The binder covers a patch of its target, a retroviral-type aspartyl protease from the TACK group, where a loop bearing leucine and proline lies beside a strand and a short acidic helix. The patch offers nonpolar side chains to pack against, backbone groups to hydrogen-bond with, and several negative charges.

Target sequence: MARRVVGGVGLRTEAKSISVEALFDTGVTKSYLSSRLADELGYVKYREPRKVMLAVENMEGLVIGYITAGVMINGCELPLEHTFGVVEGLRHNVIIGMDIMEPYDIELDVREGKVKFRRFPPTLEIV

Starting minibinder, 74 residues: NIVDRFKSVEDLRNGADELVELLRDFKNRPSQDSLIIIVENVADSKEGIEILRKIFEKLGWSKLLEYLLREALQ

The predicted pose of the binder on its target:
């Protein structure tokens, strides 16, 4: 049973940082960015785009490239940069999937419409 | 045959040097993709997997490691 919550996300590349609204969806394995947003941040284009079924958008999409970025959720920068597939015509700016949520034990509270860290903060420990 | 057990000292040294470079790259720019590569390199043996588990448990990152091992073994 997939859960979905809309929340803010910070994205940071070497060129710039932005804050946008994202769809967090436990039914999505890979995270994606719209091509409109990726054009602004800069991304690596694939030579041959790949078709993907995007059930959450009820459409077939084209993954035309990728971008690796730092991610901030709930004011906390995640310890790892993450790679997003760039999709033409994505209706959401960003879709955050389980590739980001599972490693950090991020949970979605649908009733309150909130994104929660179960084990907070997700930071590197100092030795 | 004891020589067969240690195929070459150069092989062991080269593997260690490669891992050091992967760790240095990860430290400079920590990403999930670079960490998967490190896990793939270390998890090719039972000893490597146990080292990873001990390190990640000490960091409080056991769930991250289990995710990375699943990705590395697919």
């Amino acid at each position: 049973m997939a859960r979905r919550v809309v929340g803010g996300v910070g994205l940071r590349t070497e060129a710039k940082s932005i804050s946008v609204e994202a769809l967090f969806d436990t039914g999505v394995t890979k995270s994606y960015l719209s091509s409109r947003l990726a054009d602004e941040l800069g991304y690596v284009k694939y030579r041959e785009p790949r078709k993907v079924m995007l059930a959450v958008e009820n459409m077939e999409g084209l993954v035309i490239g990728y971008i690796t970025a730092g991610v901030m959720i709930n004011g906390c920068e995640l310890p790892l940069e993450h790679t997003f597939g760039v999709v033409e015509g994505l209706r959401h700016n960003v879709i955050i999937g389980m590739d980001i949520m599972e490693p950090y034990d991020i949970e979605l509270d649908v009733r309150e419409g909130k994104v929660k860290f179960r084990r907070f903060p997700p930071t590197l420990e100092i030795v | 045959n004891i020589v067969d057990r240690f195929k070459s000292v150069e092989d062991l040294r080269n593997g260690a040097d490669e891992l050091v470079e992967l760790l240095r790259d990860f430290k400079n720019r920590p990403s999930q993709d670079s960490l998967i590569i490190i896990v793939e390199n270390v998890a090719d043996s039972k000893e490597g997997i146990e080292i990873l588990r001990k390190i990640f448990e000490k960091l409080g990152w056991s769930k991250l490691l289990e995710y990375l091992l699943r990705e590395a073994l697919q």

All structures and binding effects described here are predicted by computation, not measured in a laboratory.

In the starting design, binder Phe26, Leu35 and Leu64 gather around target Leu80. Binder residues 29 to 33, leading into helix 2, run along target Glu81 to Thr83, while binder helix 4 faces target Asp99 to Asp105. Each trial makes its swaps in the incumbent, the best design so far, and is judged against it.

Trial 1 is Gln32Tyr + Gly60Trp. Taken as a pair, the swaps are predicted to disfavor binding. Binder Gln32 hydrogen-bonds to target His82 and the backbones of Glu81 and Asp99, whereas Gly60 has no lasting target contact. A bulky ring may fit the glutamine's polar niche poorly, but the variant has no reliable pose, and either swap could be responsible.

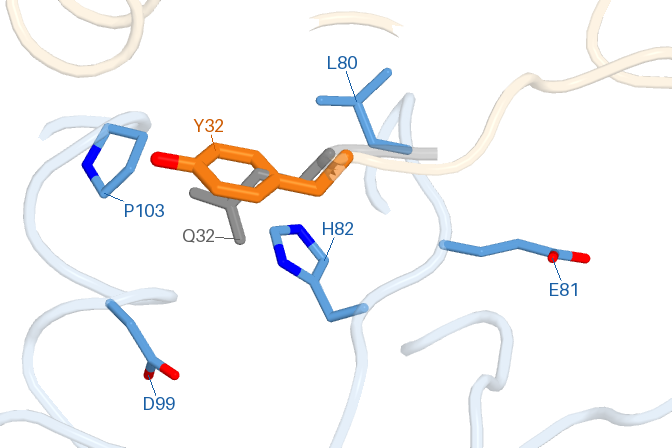
Gln32Tyr, with the old side chain gray, the new one orange, and target Leu80, Glu81, His82, Asp99 and Pro103 blue. Each close-up shows one of several predicted models, with close polar atoms joined by dashes; the text counts only contacts that most of the models share.

In trial 2, Leu64Ile is expected to be detrimental to binding relative to the incumbent. Leu64, in binder helix 4, rests against target Leu80 and Pro103; the variant cannot be placed with confidence. Isoleucine is just as nonpolar but branches nearer the backbone, which suggests that shape and reach matter here.

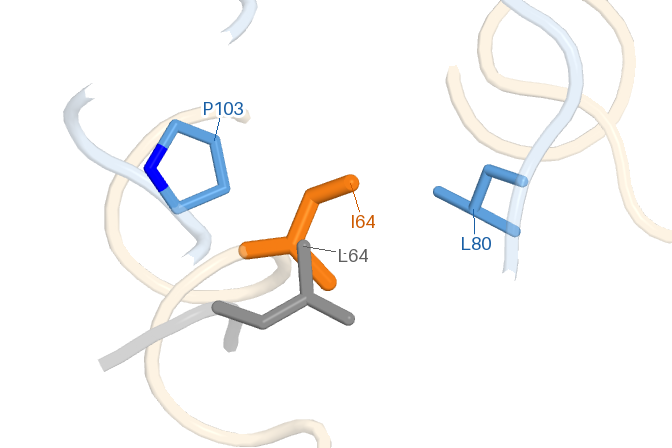
Leu64Ile beside target Leu80 and Pro103.

Relative to the incumbent, Ser31His + Lys63Arg in trial 3 is predicted to bind worse. Binder Ser31 lies against target Glu81, and binder Lys63 forms a salt bridge with target Asp105. Arginine keeps the charge, while histidine adds bulk to the loop, but without a dependable pose the cause remains open.

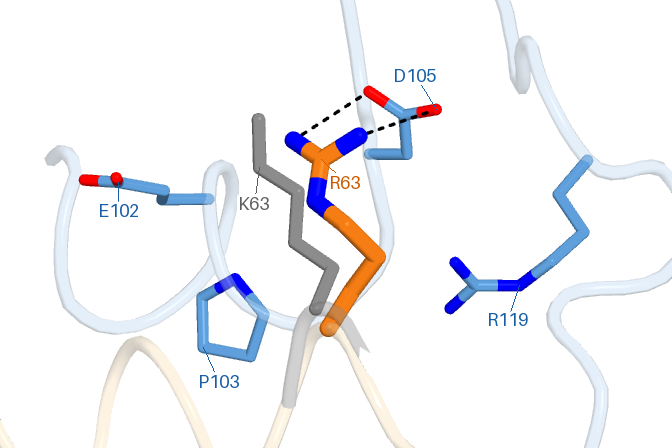
Lys63Arg near target Glu102, Pro103, Asp105 and Arg119.

In trial 4, the Gln32Asn + Tyr67Ser variant's predicted affinity sinks far below the incumbent's. Asparagine keeps the amide of binder Gln32 on a shorter arm, and serine removes the ring that binder Tyr67 lays across target Asp99, Glu102 and Pro103. No clear pose emerges; both new side chains may fall short of the old partners.

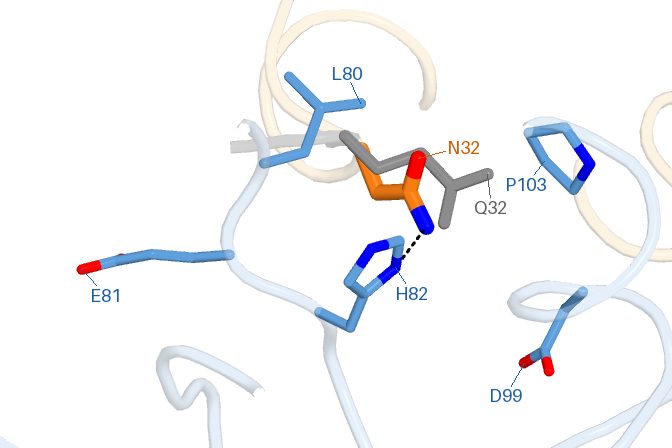
Gln32Asn among target Glu81, His82 and Asp99.

Taken together, the swaps of trial 5, Phe26Tyr + Leu59Asn, are predicted to disfavor binding strongly. The first adds a hydroxyl to a ring that touches target Leu80. Leu59, in binder helix 3, has no stable target contact, so a polar replacement might act by unsettling the binder's own fold. The variant's placement is too uncertain to say.

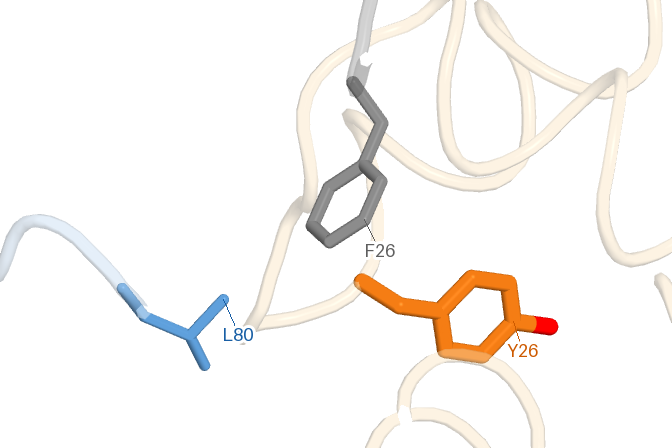
Phe26Tyr beside target Leu80, with the variant superimposed on the earlier pose.

In trial 6, Gln32Val + Leu59Ala is expected to be highly detrimental to binding relative to the incumbent. Valine cannot make glutamine's side-chain hydrogen bonds to the target, and alanine may leave a gap in the packing of binder helix 3. The variant has no trustworthy pose, and the two effects cannot be separated.

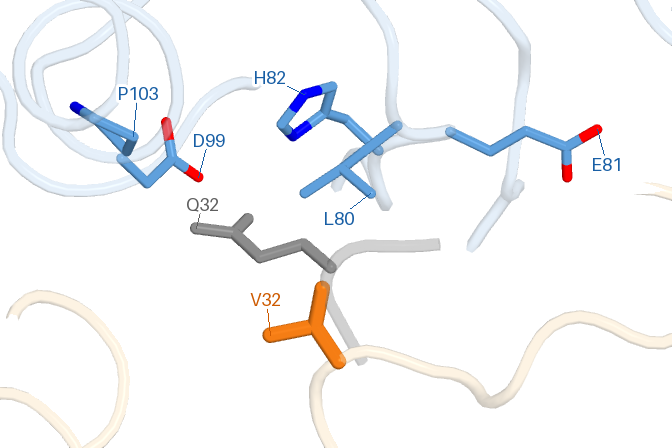
Gln32Val, overlaid on the earlier pose, near target Glu81, His82 and Asp99.

Relative to the incumbent, Ser31Pro + Asp33Ser in trial 7 is predicted to bind far worse. Binder Ser31 touches target Glu81, and binder Asp33 hydrogen-bonds to target Thr83. The new contacts are unresolved, but proline could distort a segment that pairs with the target's backbone, and serine may not reach the threonine.

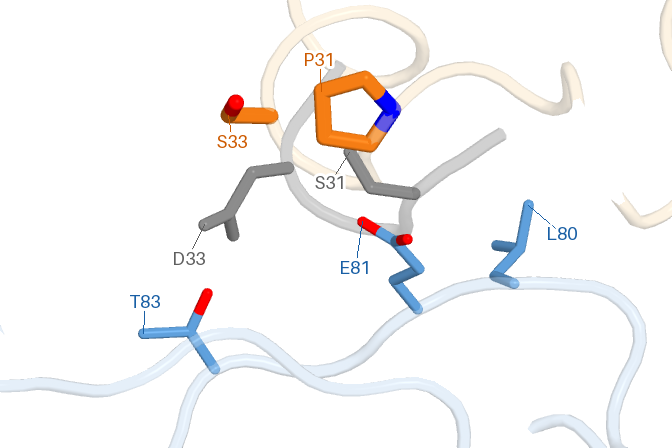
Ser31Pro + Asp33Ser alongside target Leu80, Glu81 and Thr83.

In trial 8, the Asp44Lys + Arg70Gly variant's computed affinity rises above the incumbent's. Binder loop position 44 has no steady target partner before or after, and glycine gives up the salt bridge from Arg70 to target Glu102. Elsewhere, binder Lys63 loosens from target Asp105, while binder Trp61 gains packing against target Tyr104 and Thr123 and a hydrogen bond to the latter's backbone. Contacts at the swapped sites do not explain the gain. Both swaps are carried forward.

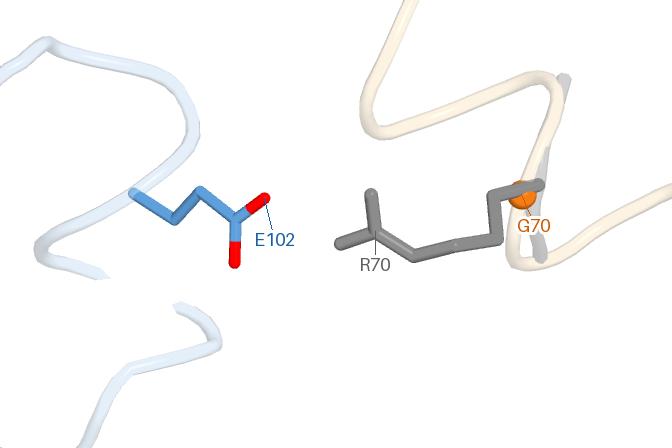
Arg70Gly opposite target Glu102.

Trial 9 is Ser31Val + Glu71Gln. As a pair, the swaps are predicted to disfavor binding strongly. Glu71, in binder helix 4, forms a salt bridge with target Lys30 that a neutral glutamine cannot keep, and valine puts a branched, nonpolar group where serine meets target Glu81. Either could matter, and the variant has no convincing pose.

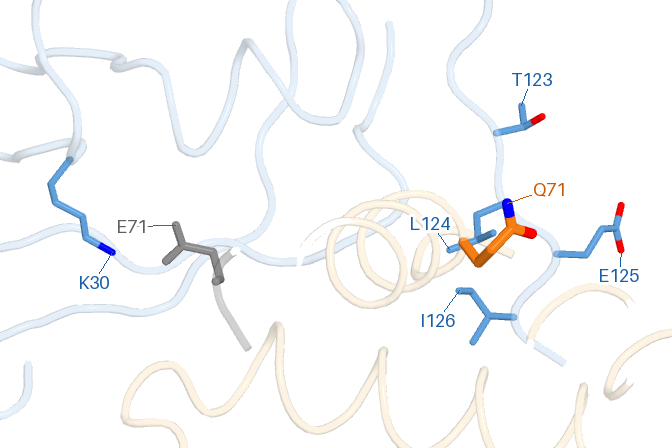
Glu71Gln, superimposed on the earlier pose, with target Lys30 and Thr123 to Ile126.

In trial 10, Leu35Ala is expected to be highly detrimental to binding relative to the incumbent. Leu35 reaches from binder helix 2 to target Leu80. The variant cannot be positioned reliably, but the swap stands alone, so the loss belongs to this site. Trimming leucine to a methyl group plausibly hollows out the nonpolar center of the interface.

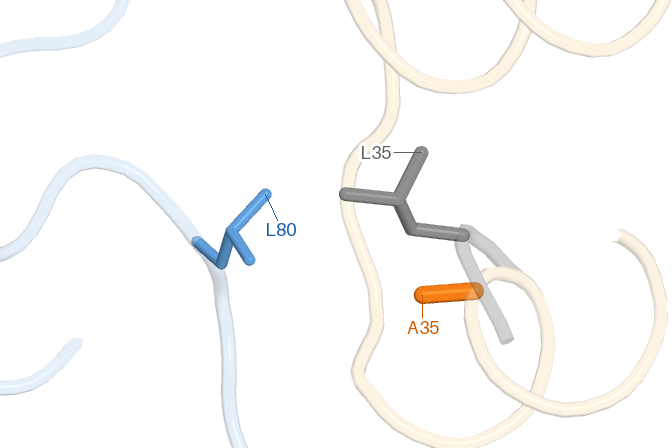
Leu35Ala facing target Leu80, with the variant overlaid on the earlier pose.

Relative to the incumbent, Tyr67Glu in trial 11 is predicted to bind far worse. The binder's tyrosine covers target Pro103 and its acidic neighbors Asp99 and Glu102. Glutamate removes that broad surface and brings a negative charge toward other negative charges. Lost packing and repulsion are both reasonable inferences, although the variant's pose is uncertain.

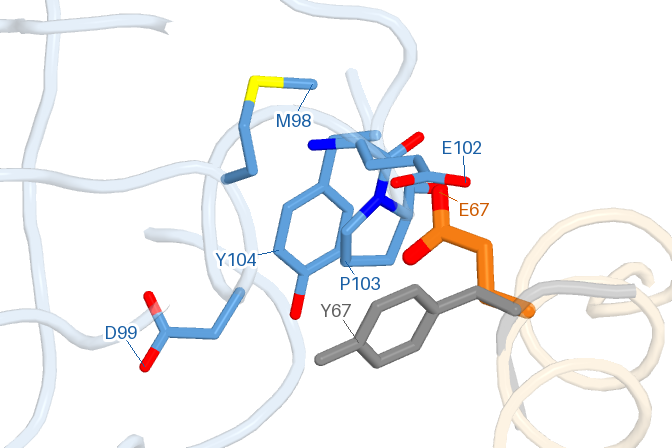
Tyr67Glu, superimposed on the earlier pose, near target Asp99, Glu102 and Pro103.

In trial 12, the Asn1Glu + Lys63Arg variant's predicted affinity falls below the incumbent's. Binder Asn1 nestles against the target's tail, Glu125 to Val127, and hydrogen-bonds to the Val127 backbone; glutamate only grazes that tail. Arginine replaces the faint contacts of binder Lys63 with a salt bridge to target Asp105 and a hydrogen bond to the Glu102 backbone. The loss at the terminus may outweigh these additions.

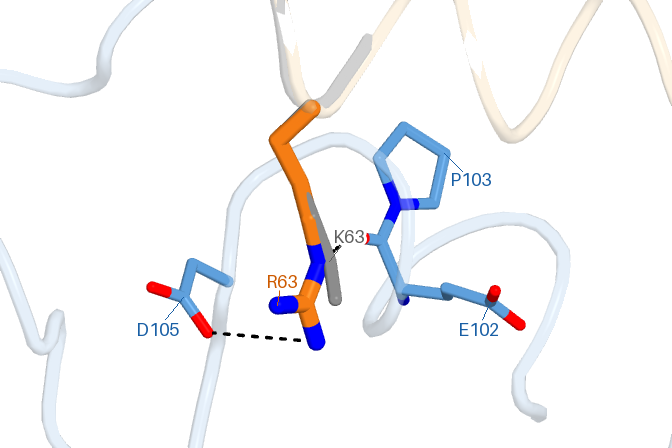
Lys63Arg beside target Glu102, Pro103 and Asp105.

Taken together, the swaps of trial 13, Asn1Trp + Pro30Val, are predicted to disfavor binding strongly. Binder Pro30 touches target Ile126 and shares a backbone hydrogen bond with target Glu81. Its ring may hold the loop in shape for that bond. However, tryptophan also replaces the residue that meets the target's tail, and no reliable pose shows the consequences.

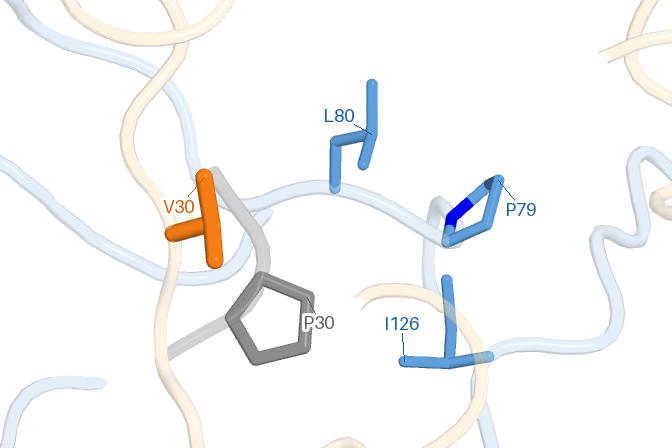
Pro30Val, overlaid on the earlier pose, with target Pro79, Leu80 and Ile126.

In trial 14, Asn1Phe + Val3Asn is expected to be detrimental to binding relative to the incumbent. Binder Asn1 lies on the target's tail and Val3 brushes target Ile126, but neither replacement keeps a lasting contact. Binder Trp61 also parts from target Thr123, so the cost may come from releasing this edge of the interface.

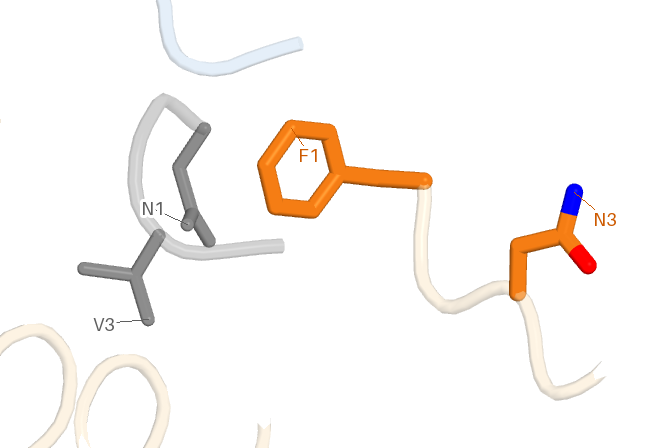
Asn1Phe + Val3Asn, with the old binder superimposed on the new pose and no target residue near enough to draw.

Relative to the incumbent, Asp33Glu + Lys63His in trial 15 is predicted to bind worse. Glutamate preserves the hydrogen bond to target Thr83. Histidine, replacing a loosely engaged lysine, meets target Tyr104, Asp105 and Arg119 and hydrogen-bonds to Arg119 and the Glu102 backbone. The pose shifts, adding packing at target Pro79 and Leu80, but binder Phe26 leaves Leu80 and binder Arg29 loses its bonds to target Thr68 and Glu81. The gains apparently fail to repay the rearrangement.

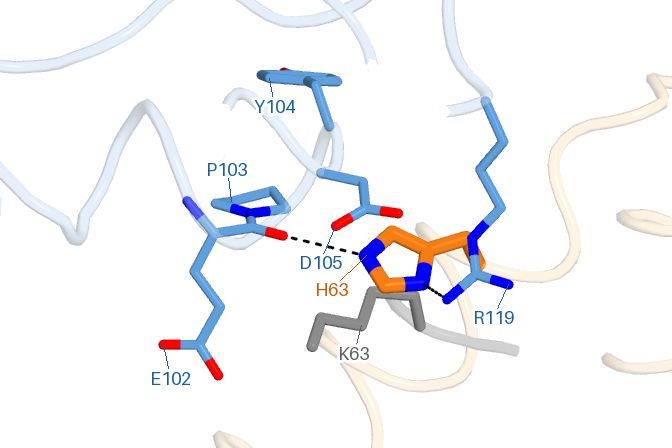
Lys63His among target Glu102, Tyr104, Asp105 and Arg119.

In trial 16, the Leu64Met variant's modelled affinity climbs above the incumbent's. Where leucine now packs only against target Leu80, methionine also reaches Pro103 and Tyr104, and binder Leu59 gains contact with target Leu124. A longer, unbranched nonpolar chain seems to fill this space better, which also fits the poorer result with isoleucine. The swap joins the incumbent.

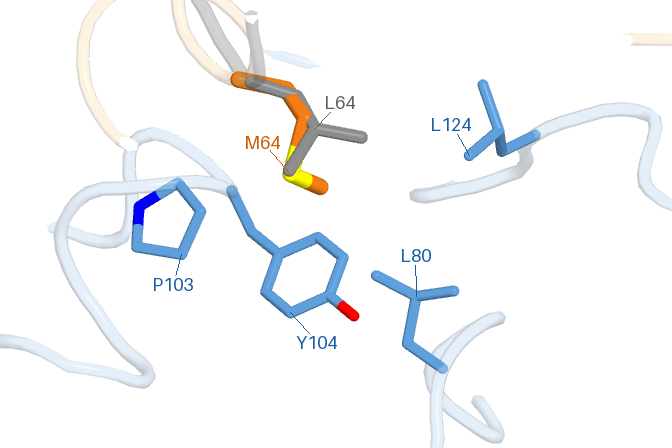
Leu64Met with target Leu80, Pro103, Tyr104 and Leu124.

Trial 17 is Asn1Asp + Met64Gln. Together, the swaps are predicted to disfavor binding. Aspartate loses the target's tail, and the binder adopts a different pose, with Gln64 against target Cys76, Phe120 and Pro121. Glutamine resembles methionine in length, but its polar amide may suit the site at target Leu80 poorly; the terminal swap may also contribute.

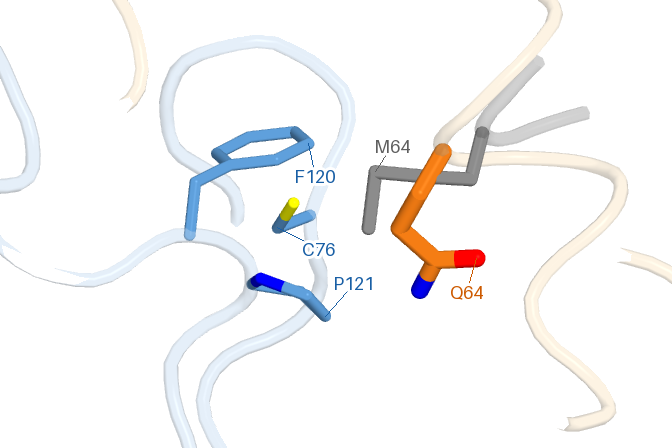
Met64Gln near target Cys76, Phe120 and Pro121, with the old binder overlaid on the new pose.

In trial 18, Phe26Ile + Gln32Ser is expected to be detrimental to binding relative to the incumbent. Binder position 26 trades packing against target Leu80 and Ile126 for a glancing touch on Glu77. Serine retains the backbone pairing with target Glu81 but loses His82 and Asp99, presumably for lack of reach. As the pose shifts, binder Arg29 gains target Glu77 and Pro79, while binder Asn1 leaves the tail.

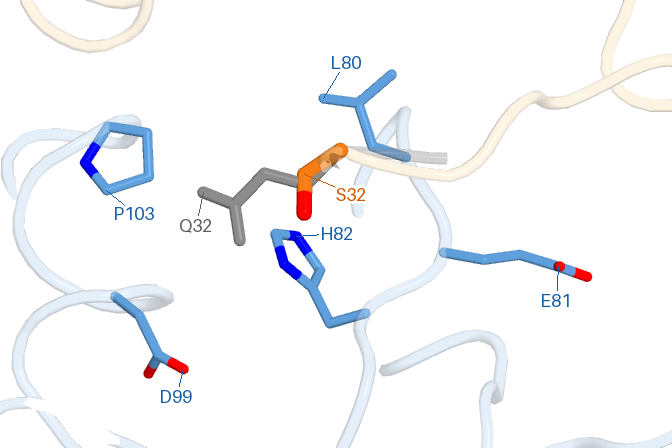
Gln32Ser near target Glu81, His82 and Asp99.

Relative to the incumbent, Phe26Lys + Gly70Arg in trial 19 is predicted to bind better. Arginine restores the salt bridge to target Glu102, while lysine gives up the ring's packing and finds no steady partner. The pose shifts: binder Asn1 leaves the tail, and binder Arg29 settles against target Glu77 and hydrogen-bonds to the Leu78 backbone, despite nearing the like charge of target Arg12. The bridge or the repositioned loop may help, but neither swap is isolated. Both are kept.

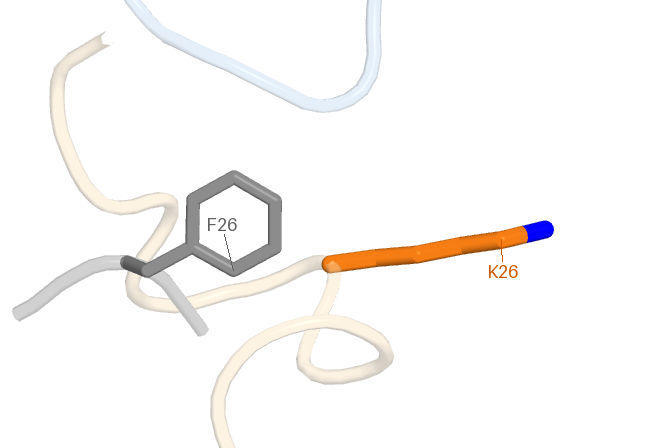
Phe26Lys, with the old binder superimposed on the new pose and no target residue within drawing range.

The best design overall is the start with Phe26Lys + Asp44Lys + Leu64Met. It has a confidently modelled interface and is predicted to bind far better than the start.

Final sequence: NIVDRFKSVEDLRNGADELVELLRDKKNRPSQDSLIIIVENVAKSKEGIEILRKIFEKLGWSKMLEYLLREALQ

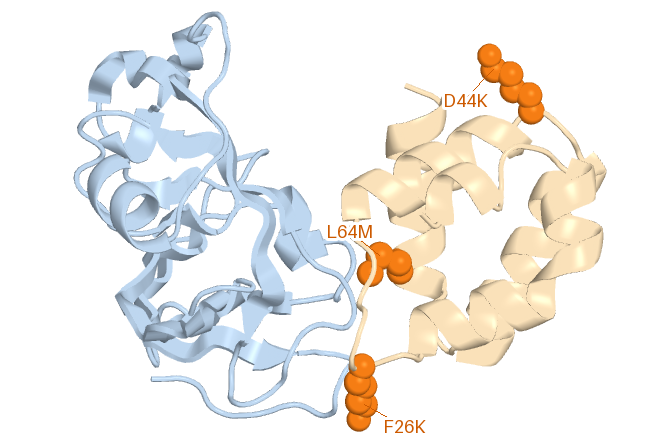
The final complex, with the target pale blue, the binder pale orange, and Phe26Lys, Asp44Lys and Leu64Met as orange spheres.

The predictions favor a binder that surrounds target Leu80 and Pro103 with well-fitted nonpolar side chains. Single swaps give the clearest evidence: leucine over alanine at binder position 35, flexible methionine over branched leucine or isoleucine at 64, and a tyrosine ring over glutamate at 67.

Along target Glu81 to Thr83, they favor keeping binder Pro30, Ser31, Gln32 and Asp33, which supply backbone pairing, a small side chain at 31, a long amide at 32 and a hydrogen-bond acceptor at 33. That advice rests on paired swaps and is less certain. Binder Lys63 and Arg70 complement the acidic rim, although one improved variant lacks the arginine, and position 26 need not be aromatic.

The changes to avoid are those that shrink the nonpolar center, point an acid at target Asp99 and Glu102, or disturb the segment entering binder helix 2. Added contacts at the rim do not by themselves promise better predicted binding, because the rest of the interface can move in response.